Tuning a nanobody against a CGCGG family RiPP protein

The target is a CGCGG family rSAM-modified RiPP protein from Bacillales: MEKNWSVSLEEDNYINNIELLVNDALTAVSQTAKGFYVNIVTPAKLGNPDDYLTDVLQLHFGNKVDAQFIDQCGCGGYVLRVWKSK

The starting binder is a 122-residue nanobody: EVQVVESGGGLVQPGGSLRLSCAASGFSSSDIALAMGWYRQAPGNQHERVAIISVRGGTDYPDSVKGRFTISRDNAKNTGYLQMNSLKSEDTAVYYCATLLLYGNLKTETYWGQGTQVTVSS

Co-folded model of the target and the binder:
């Protein structure tokens, strides 16, 4: 994606299958071009994505990414913004 | 208690191959190994990530090893593997396995092994 974009990982199957959520988040960041970000919207029931997702992104991508919890969106989900810096 | 144990290091000639193993144990059946990775450190240098694999098989490698190293994992055994081919003297380092666990309270923690020495000597 050669643009800033968003992906919603809020479907009920993510609440019951966090491995799938992690995989789809990694895929979204991989698809994000250098210099752009993806907003990853996670289920509110799983709490703050900084608690479980940021470390996975840092281990997987290293210094190529910078993740920032933004806020809860109007849809009710939690938004983690991930910049692809390299 | 959680344990991460590396094996498979040793001495090899340039151009040779080694296969490292990383066994993770001591966590409950409800905990998930979200990622397993390999890092290396040569004396006087910072840690360098050389491979990472997610719970569902996604991988990443730095350019320095891409095409030469392959990471894999067996989720049933909570074991990761690093196949290292076409080894160079620059690959000489202590290799550490890291395992990122997700606990049932949705908190993560990274566990590191003791390290295994890989020496590539001409």
């Amino acid at each position: 994606m050669e643009k800033n974009w968003s992906v919603s990982l809020e479907e009920d199957n993510y609440i019951n299958n966090i491995e799938l959520l992690v995989n789809d988040a990694l895929t979204a960041v991989s698809q994000t071009a250098k210099g752009f970000y993806v907003n990853i919207v996670t289920p509110a029931k799983l709490g703050n994505p900084d608690d479980y997702l940021t470390d996975v992104l840092q281990l997987h991508f290293g210094n190529k990414v910078d993740a920032q919890f933004i806020d809860q969106c109007g849809c009710g989900g939690y938004v983690l913004r991930v910049w692809k810096s390299k | 208690e959680v344990q991460v144990v590396e094996s498979g290091g040793g001495l090899v000639q340039p151009g040779g191959s080694l296969r490292l193993s990383c066994a993770a144990s001591g966590f409950s059946s409800s905990d998930i190994a979200l990622a397993m990775g390999w890092y290396r450190q040569a004396p006087g240098n910072q840690h360098e990530r050389v491979a990472i694999i997610s719970v569902r098989g996604g991988t990443d490698y730095p350019d320095s090893v891409k095409g030469r190293f392959t990471i894999s994992r067996d989720n049933a055994k909570n074991t990761g593997y690093l196949q290292m081919n076409s080894l160079k003297s620059e690959d000489t380092a202590v290799y550490y396995c890291a395992t990122l666990l997700l606990y049932g309270n949705l908190k993560t923690e990274t566990y590191w092994g003791q390290g295994t020495q890989v020496t590539v000597s001409s």

The site is mostly helical. Target residues Asn17 to Thr27 form one part, and target Leu46 with the stretch from Asp51 to Lys64 forms the other. Numbering runs sequentially along each chain, not by an antibody scheme. All structures and binding effects here are computed, not measured.

The first design makes the edit Leu100Tyr in CDR3, where leucine rests against target Asp55 and Val56. The predicted binding outlook is negative. No reliable bound structure emerges, so poor room for the ring is only a guess. The start remains the running best.

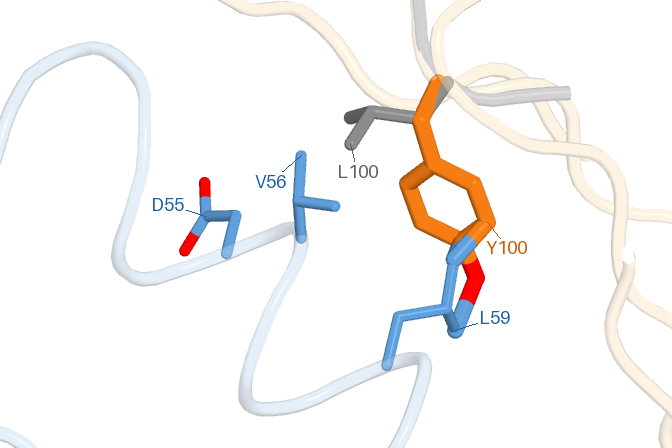
Leu100Tyr beside target Asp55, Val56 and Leu59, with the old side chain gray, the new one orange and target residues blue. Here and below, any dashes link polar atoms that lie close in one sampled model; the description keeps to bonds found in a majority of the models.

Val55Ser and Arg56Tyr come together in CDR2. Valine touches target Glu19, and arginine lies along target Glu19, Leu20 and Asn23. For this binder, the pair is predicted to help binding, and both are carried forward. Serine adds a hydrogen bond to target Glu19, while tyrosine keeps arginine's packing and bonds to target Asn17. Either new hydroxyl could explain the gain.

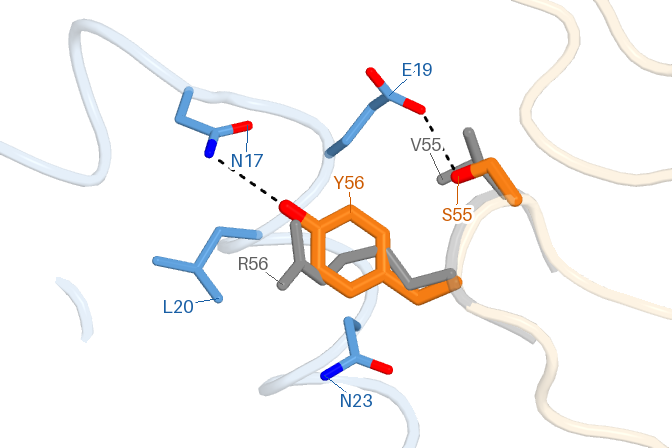
Val55Ser and Arg56Tyr with target Asn17, Glu19, Leu20 and Asn23.

Gly58Ile replaces a CDR2 glycine that only grazes target His60. For this variant, computed affinity improves greatly, making it the running best. Isoleucine packs against target Asn23, Leu26 and Thr27 and makes a backbone hydrogen bond to target His60. Binder Ser54 and Ser55 gain hydrogen bonds to target Asn23, though binder Lys107 loses its salt bridge to target Asp51. The added side chain probably fills empty space and settles the loop.

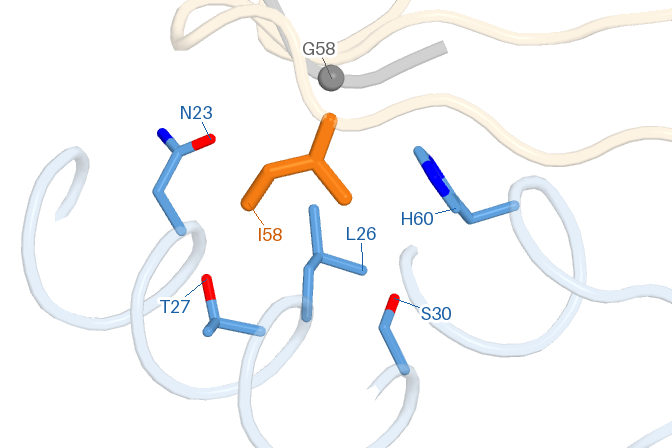
Gly58Ile with target Asn23, Leu26, Thr27, Ser30 and His60.

Tyr56Arg and Ile58Phe change the tyrosine lying on target Glu19, Leu20 and Asn23 and the isoleucine on target Asn23, Leu26 and Thr27. Compared with the running best, this variant's modelled affinity is far lower. Arginine keeps the packing but not the backbone bond to target Asn23, and phenylalanine shifts toward target Ser30, His60 and Phe61. Binder Ser55 also releases that asparagine, suggesting a displaced loop.

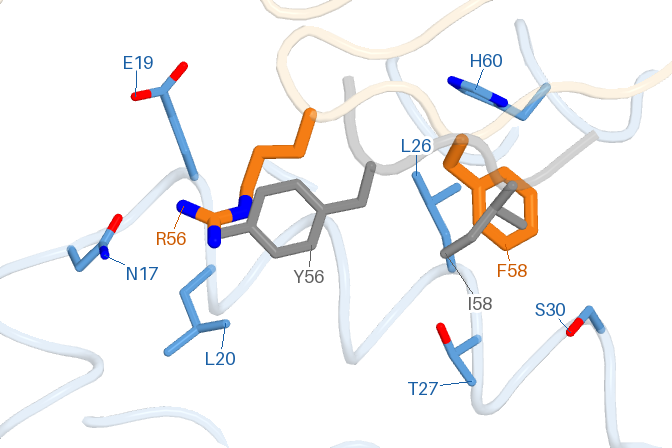
Tyr56Arg and Ile58Phe with target Glu19, Leu20, Leu26, Ser30 and His60.

The next design pairs Tyr56Arg, at the same tyrosine, with Thr59Val, whose threonine just brushes target His60. After these edits, the binder is expected to bind about as before, and neither is kept. Arginine forms a salt bridge with target Glu19 and retains the backbone bond to target Asn23, while valine stays peripheral. Arginine seems a workable substitute here.

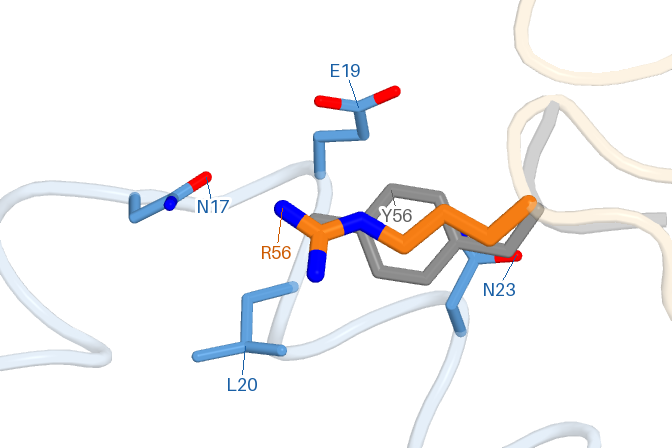
Tyr56Arg with target Asn17, Glu19, Leu20 and Asn23.

Ile52His and Ile58Ser swap two CDR2 isoleucines, the first against target Leu59 and His60, the second against target Asn23, Leu26 and Thr27. The binder is then predicted to hold the target far more loosely than the running best does. Histidine keeps its predecessor's contacts and adds a hydrogen bond to target His60, but serine hardly reaches the target. Lost packing at position 58 is a plausible cause, though the edits are not separated.

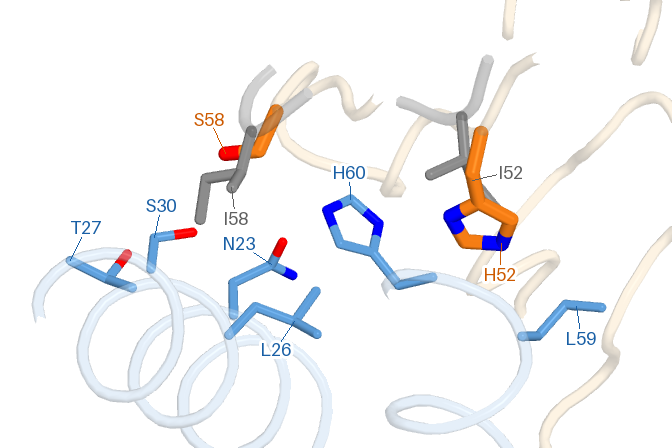
Ile52His and Ile58Ser with target Asn23, Leu26, Thr27, Leu59 and His60.

Ile58Phe changes that second isoleucine again, now with Leu106Arg in CDR3, where leucine meets target Ile18, Leu46 and Tyr52. The computed binding outlook is negative. Phenylalanine contacts target Leu26, Ser30 and Phe61, binder Ser54 and Ser55 lose their bonds to target Asn23, and arginine retains only target Leu46. Either the ring's bulk or a charge on a nonpolar patch could be responsible.

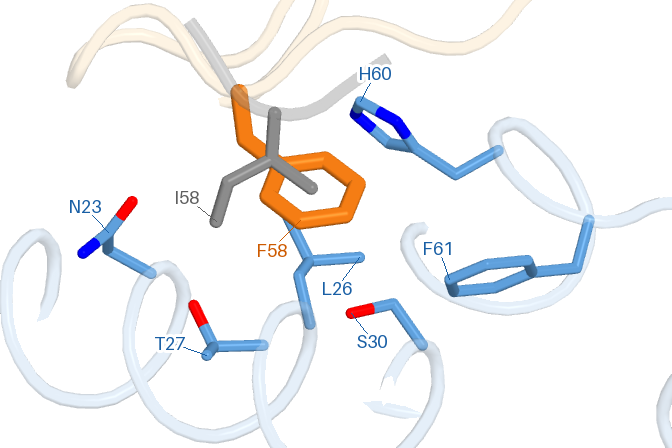
Ile58Phe with target Asn23, Leu26, Thr27, Ser30, His60 and Phe61.

Tyr56Ser acts alone on the tyrosine spanning target Glu19, Leu20 and Asn23. For this binder, the edit is predicted to hinder binding. Serine touches and hydrogen-bonds to the asparagine but misses the other two, so the position appears to need reach.

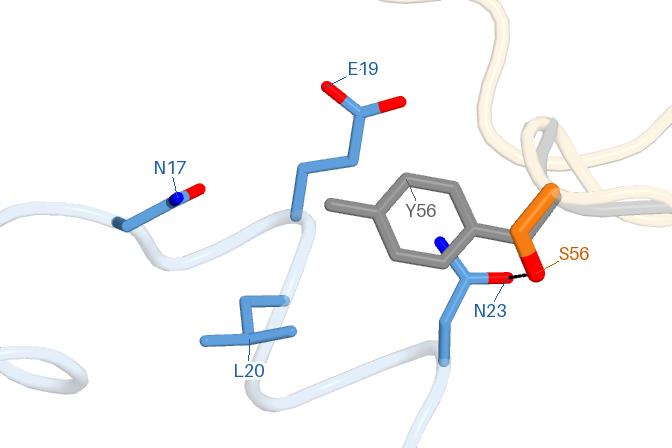
Tyr56Ser with target Asn17, Glu19, Leu20 and Asn23.

Ser54Asp and Tyr56Ile replace a serine bonded to target Asn23 and that same tyrosine. For this variant, predicted affinity declines sharply. The complex cannot be modelled with confidence, so there are no contacts to explain the drop.

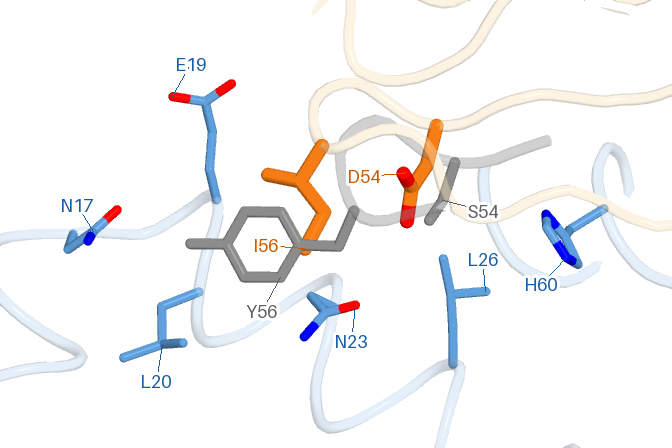
Ser54Asp and Tyr56Ile with target Glu19, Leu20, Asn23, Leu26 and His60.

Ser54Thr adds a methyl group to the serine that bonds to target Asn23. Its computed affinity, compared with that of the running best, is far lower. Threonine leans on target Leu26 instead, and binder positions 54, 55 and 56 all lose their hydrogen bonds to the asparagine. Even a small branch seems enough to upset this network.

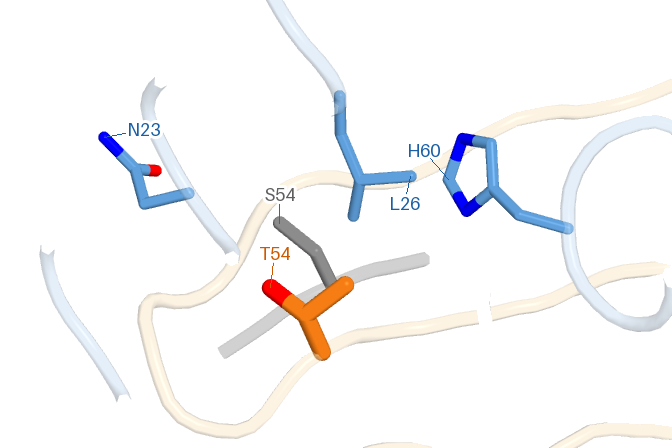
Ser54Thr with target Asn23, Leu26 and His60.

Ile53Val and Tyr56Ile alter an isoleucine that skims target His60 and the tyrosine over target Glu19, Leu20 and Asn23. After these edits, the binder is expected to bind more loosely. Valine remains marginal, and the new isoleucine reaches only target Asn23. The resemblance to Tyr56Ser points to position 56, without excluding a cost from valine.

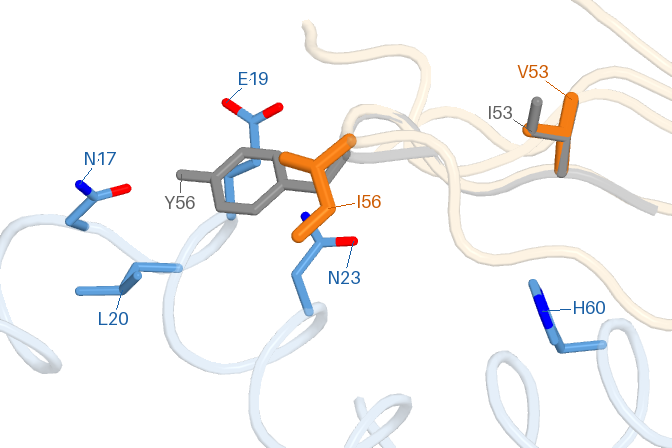
Ile53Val and Tyr56Ile with target Glu19, Leu20, Asn23 and His60.

Thr59His changes the threonine at the fringe of target His60. In the prediction, the binder holds on about as tightly as the running best, which stays unchanged. Histidine also makes little contact, and although binder Trp112 now touches target Leu59, position 59 seems to matter little.

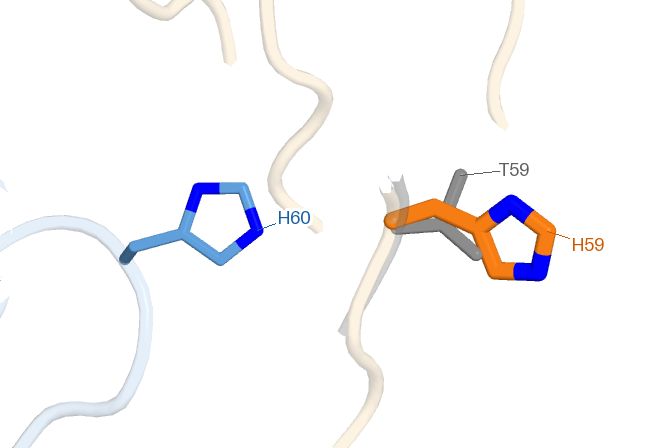
Thr59His with target His60.

Ile52Pro and Leu100Ile replace the isoleucine on target Leu59 and His60 and the leucine now on target Val56 and Leu59. The predicted binding outlook is positive, and both edits join the running best. Proline touches only target His60, while binder Ile100 adds target Asp55 to leucine's contacts. Binder Leu34 gains target Val56, and binder Ile58 packs against target His60, giving up its backbone bond there and its contacts with target Leu26 and Thr27. A better CDR3 fit or a reshaped CDR2 could account for the gain.

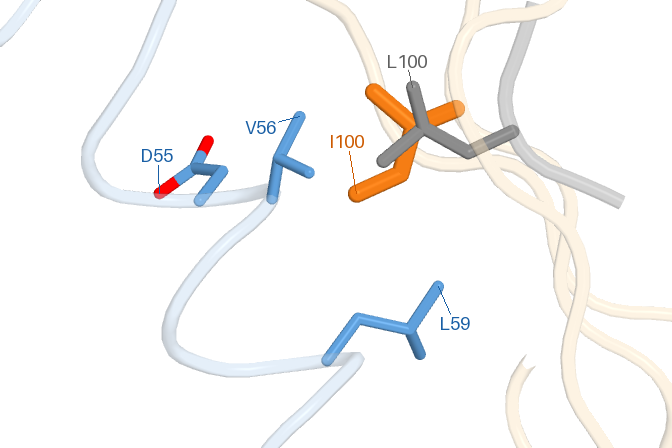
Leu100Ile with target Asp55, Val56 and Leu59.

Pro52Ile and Ile100Tyr change the proline on target His60 and the isoleucine on target Asp55, Val56 and Leu59. For this binder, the pair is computed to hinder binding. Binder Ile52 regains target Leu59, but tyrosine misses target Asp55. That fits the earlier Leu100Tyr result, although removing the proline may also count.

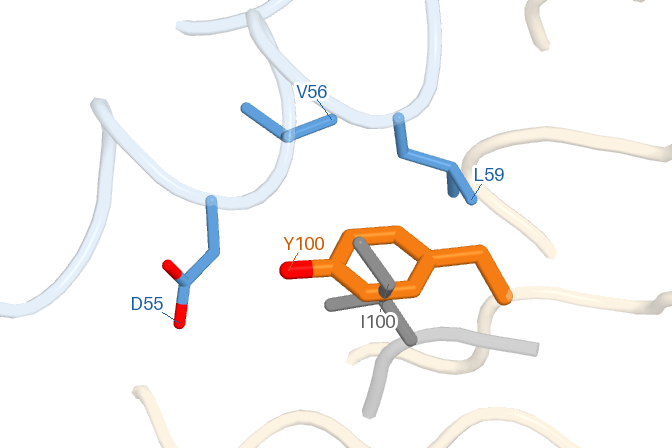
Ile100Tyr with target Asp55, Val56 and Leu59.

Ile58Pro and Ala98Val replace the isoleucine between target Asn23 and His60 and a CDR3 alanine scarcely touching target Leu59. For this variant, modelled affinity declines. Neither new residue keeps a stable contact, and binder Tyr39, Arg49 and Ser54 each lose a hydrogen bond. Losing the isoleucine's packing may again contribute, but valine could too.

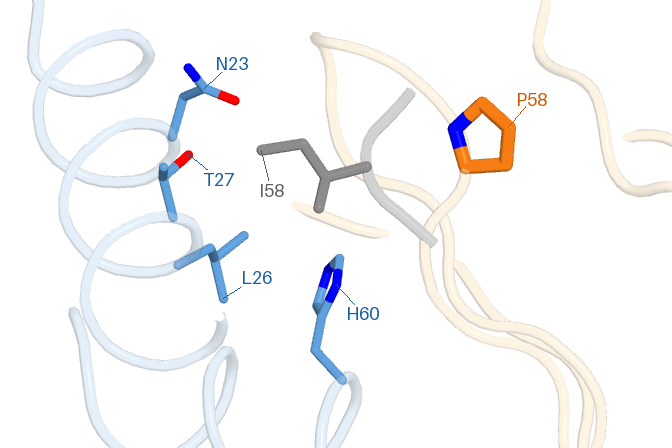
Ile58Pro with target Asn23, Leu26, Thr27 and His60.

Leu106Pro changes a leucine that now contacts only target Leu46. Predicted affinity appears about the same as the running best's, so leucine stays. Proline touches target Ile18, Leu46 and Tyr52, while binder Lys107 leaves target Asp51, and these changes may offset each other.

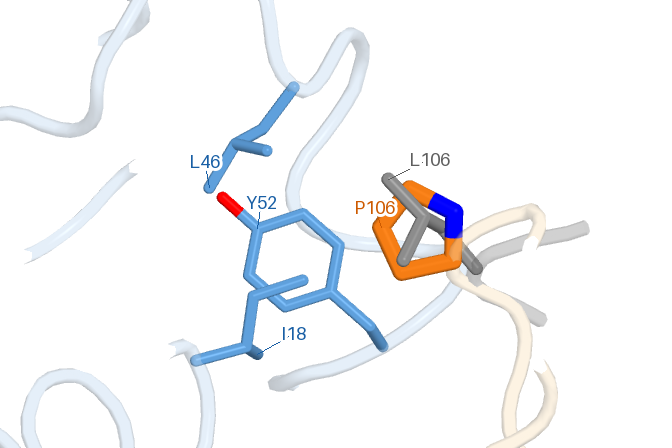
Leu106Pro with target Ile18, Leu46 and Tyr52.

Ser54Pro and Leu106Val replace the serine bonded to target Asn23 and the leucine on target Leu46. After these edits, the binder is expected to bind far more loosely. Valine touches target Leu46 and Tyr52, but proline makes no lasting contact, and binder Ser55 and Tyr56 lose their bonds to target Asn23. The parallel with Ser54Thr suggests the broken network is the main cost.

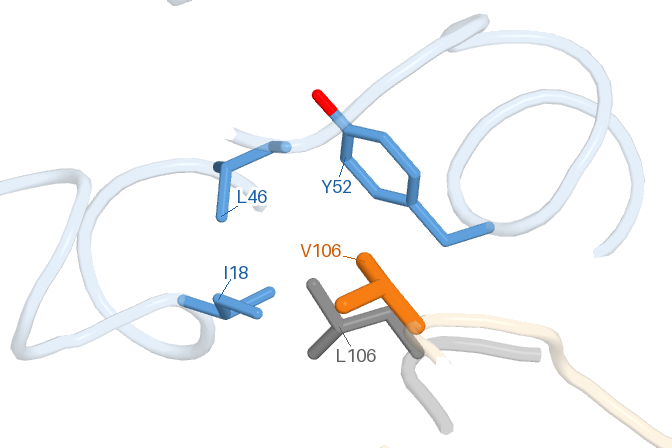
Leu106Val with target Ile18, Leu46 and Tyr52.

Asp60Lys changes a CDR2 aspartate that rests on target Phe61 and forms a salt bridge with target Lys64. The binder is predicted to hold on more loosely than the running best does. Lysine keeps the packing but puts a positive charge beside target Lys64. Repulsion is a likely reason, along with the loss of bonds from binder Ser55 and Tyr56 to target Asn23.

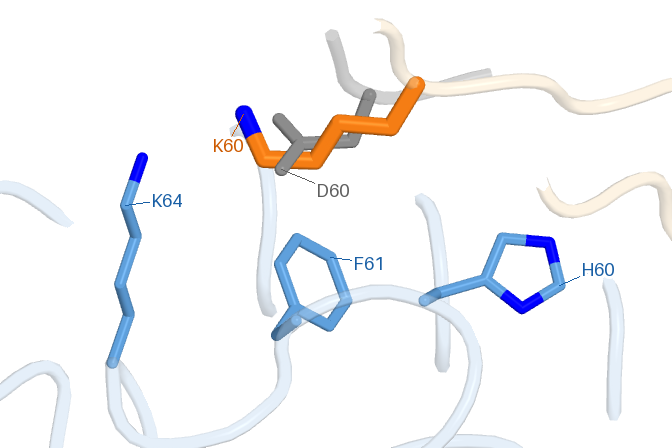
Asp60Lys with target His60, Phe61 and Lys64.

Tyr56Arg and Leu106Ala change the tyrosine along target Glu19, Leu20 and Asn23 and the leucine on target Leu46. The computed binding outlook is neutral, and neither edit is kept. Arginine contacts only target Asn23, preserving the backbone bond, and alanine hardly meets the target. The contacts do not explain why so much packing can go without a clear cost.

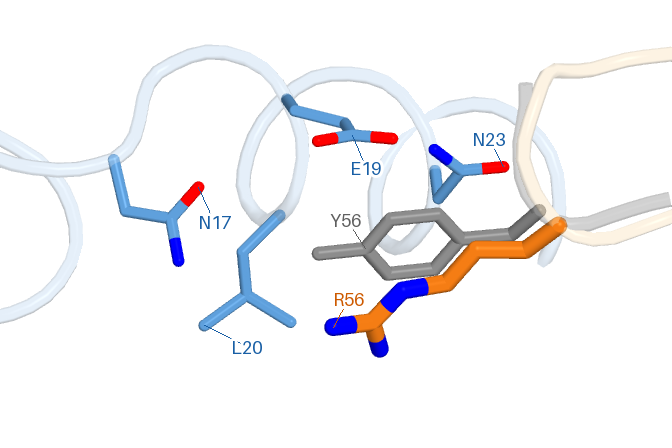
Tyr56Arg with target Asn17, Glu19, Leu20 and Asn23.

The best design overall carries Ile52Pro, Val55Ser, Arg56Tyr, Gly58Ile and Leu100Ile. It is predicted to bind far better than the start, with a confidently modelled interface.

Its sequence is: EVQVVESGGGLVQPGGSLRLSCAASGFSSSDIALAMGWYRQAPGNQHERVAPISSYGITDYPDSVKGRFTISRDNAKNTGYLQMNSLKSEDTAVYYCATILLYGNLKTETYWGQGTQVTVSS

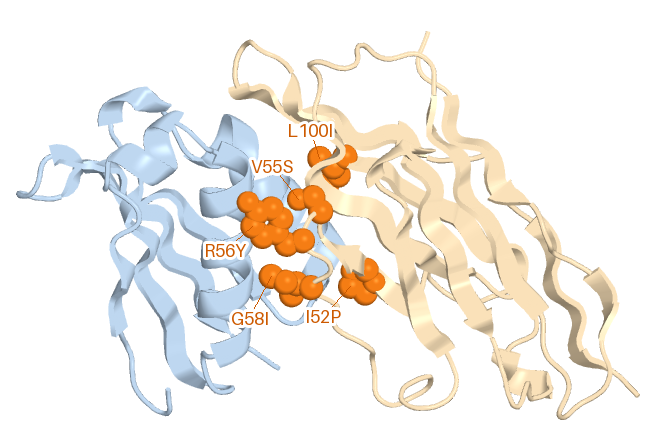
The final complex, with the target pale blue, the binder pale orange and side chains that differ from the start as orange spheres.

Against this target, the predictions favor a CDR2 that gathers hydrogen bonds around target Asn23, using binder Ser54, Ser55 and a backbone bond at position 56. That position suits a long side chain, tyrosine or apparently arginine, over serine or isoleucine. Isoleucine at binder 58 gives the clearest single gain, and designs with phenylalanine, serine or proline there all fare worse, though each carries a second edit. Binder 60 favors aspartate opposite target Lys64.

The predictions also favor an aliphatic residue at binder 100 against target Val56 and Leu59, best seen as isoleucine paired with proline at binder 52. Framework Tyr39 and Arg49 bond to the target backbone nearby but are untested, while binder 59 and 106 tolerate several substitutions. The main things to avoid are replacing binder Ser54, putting tyrosine at 100 and placing a positive charge at 60.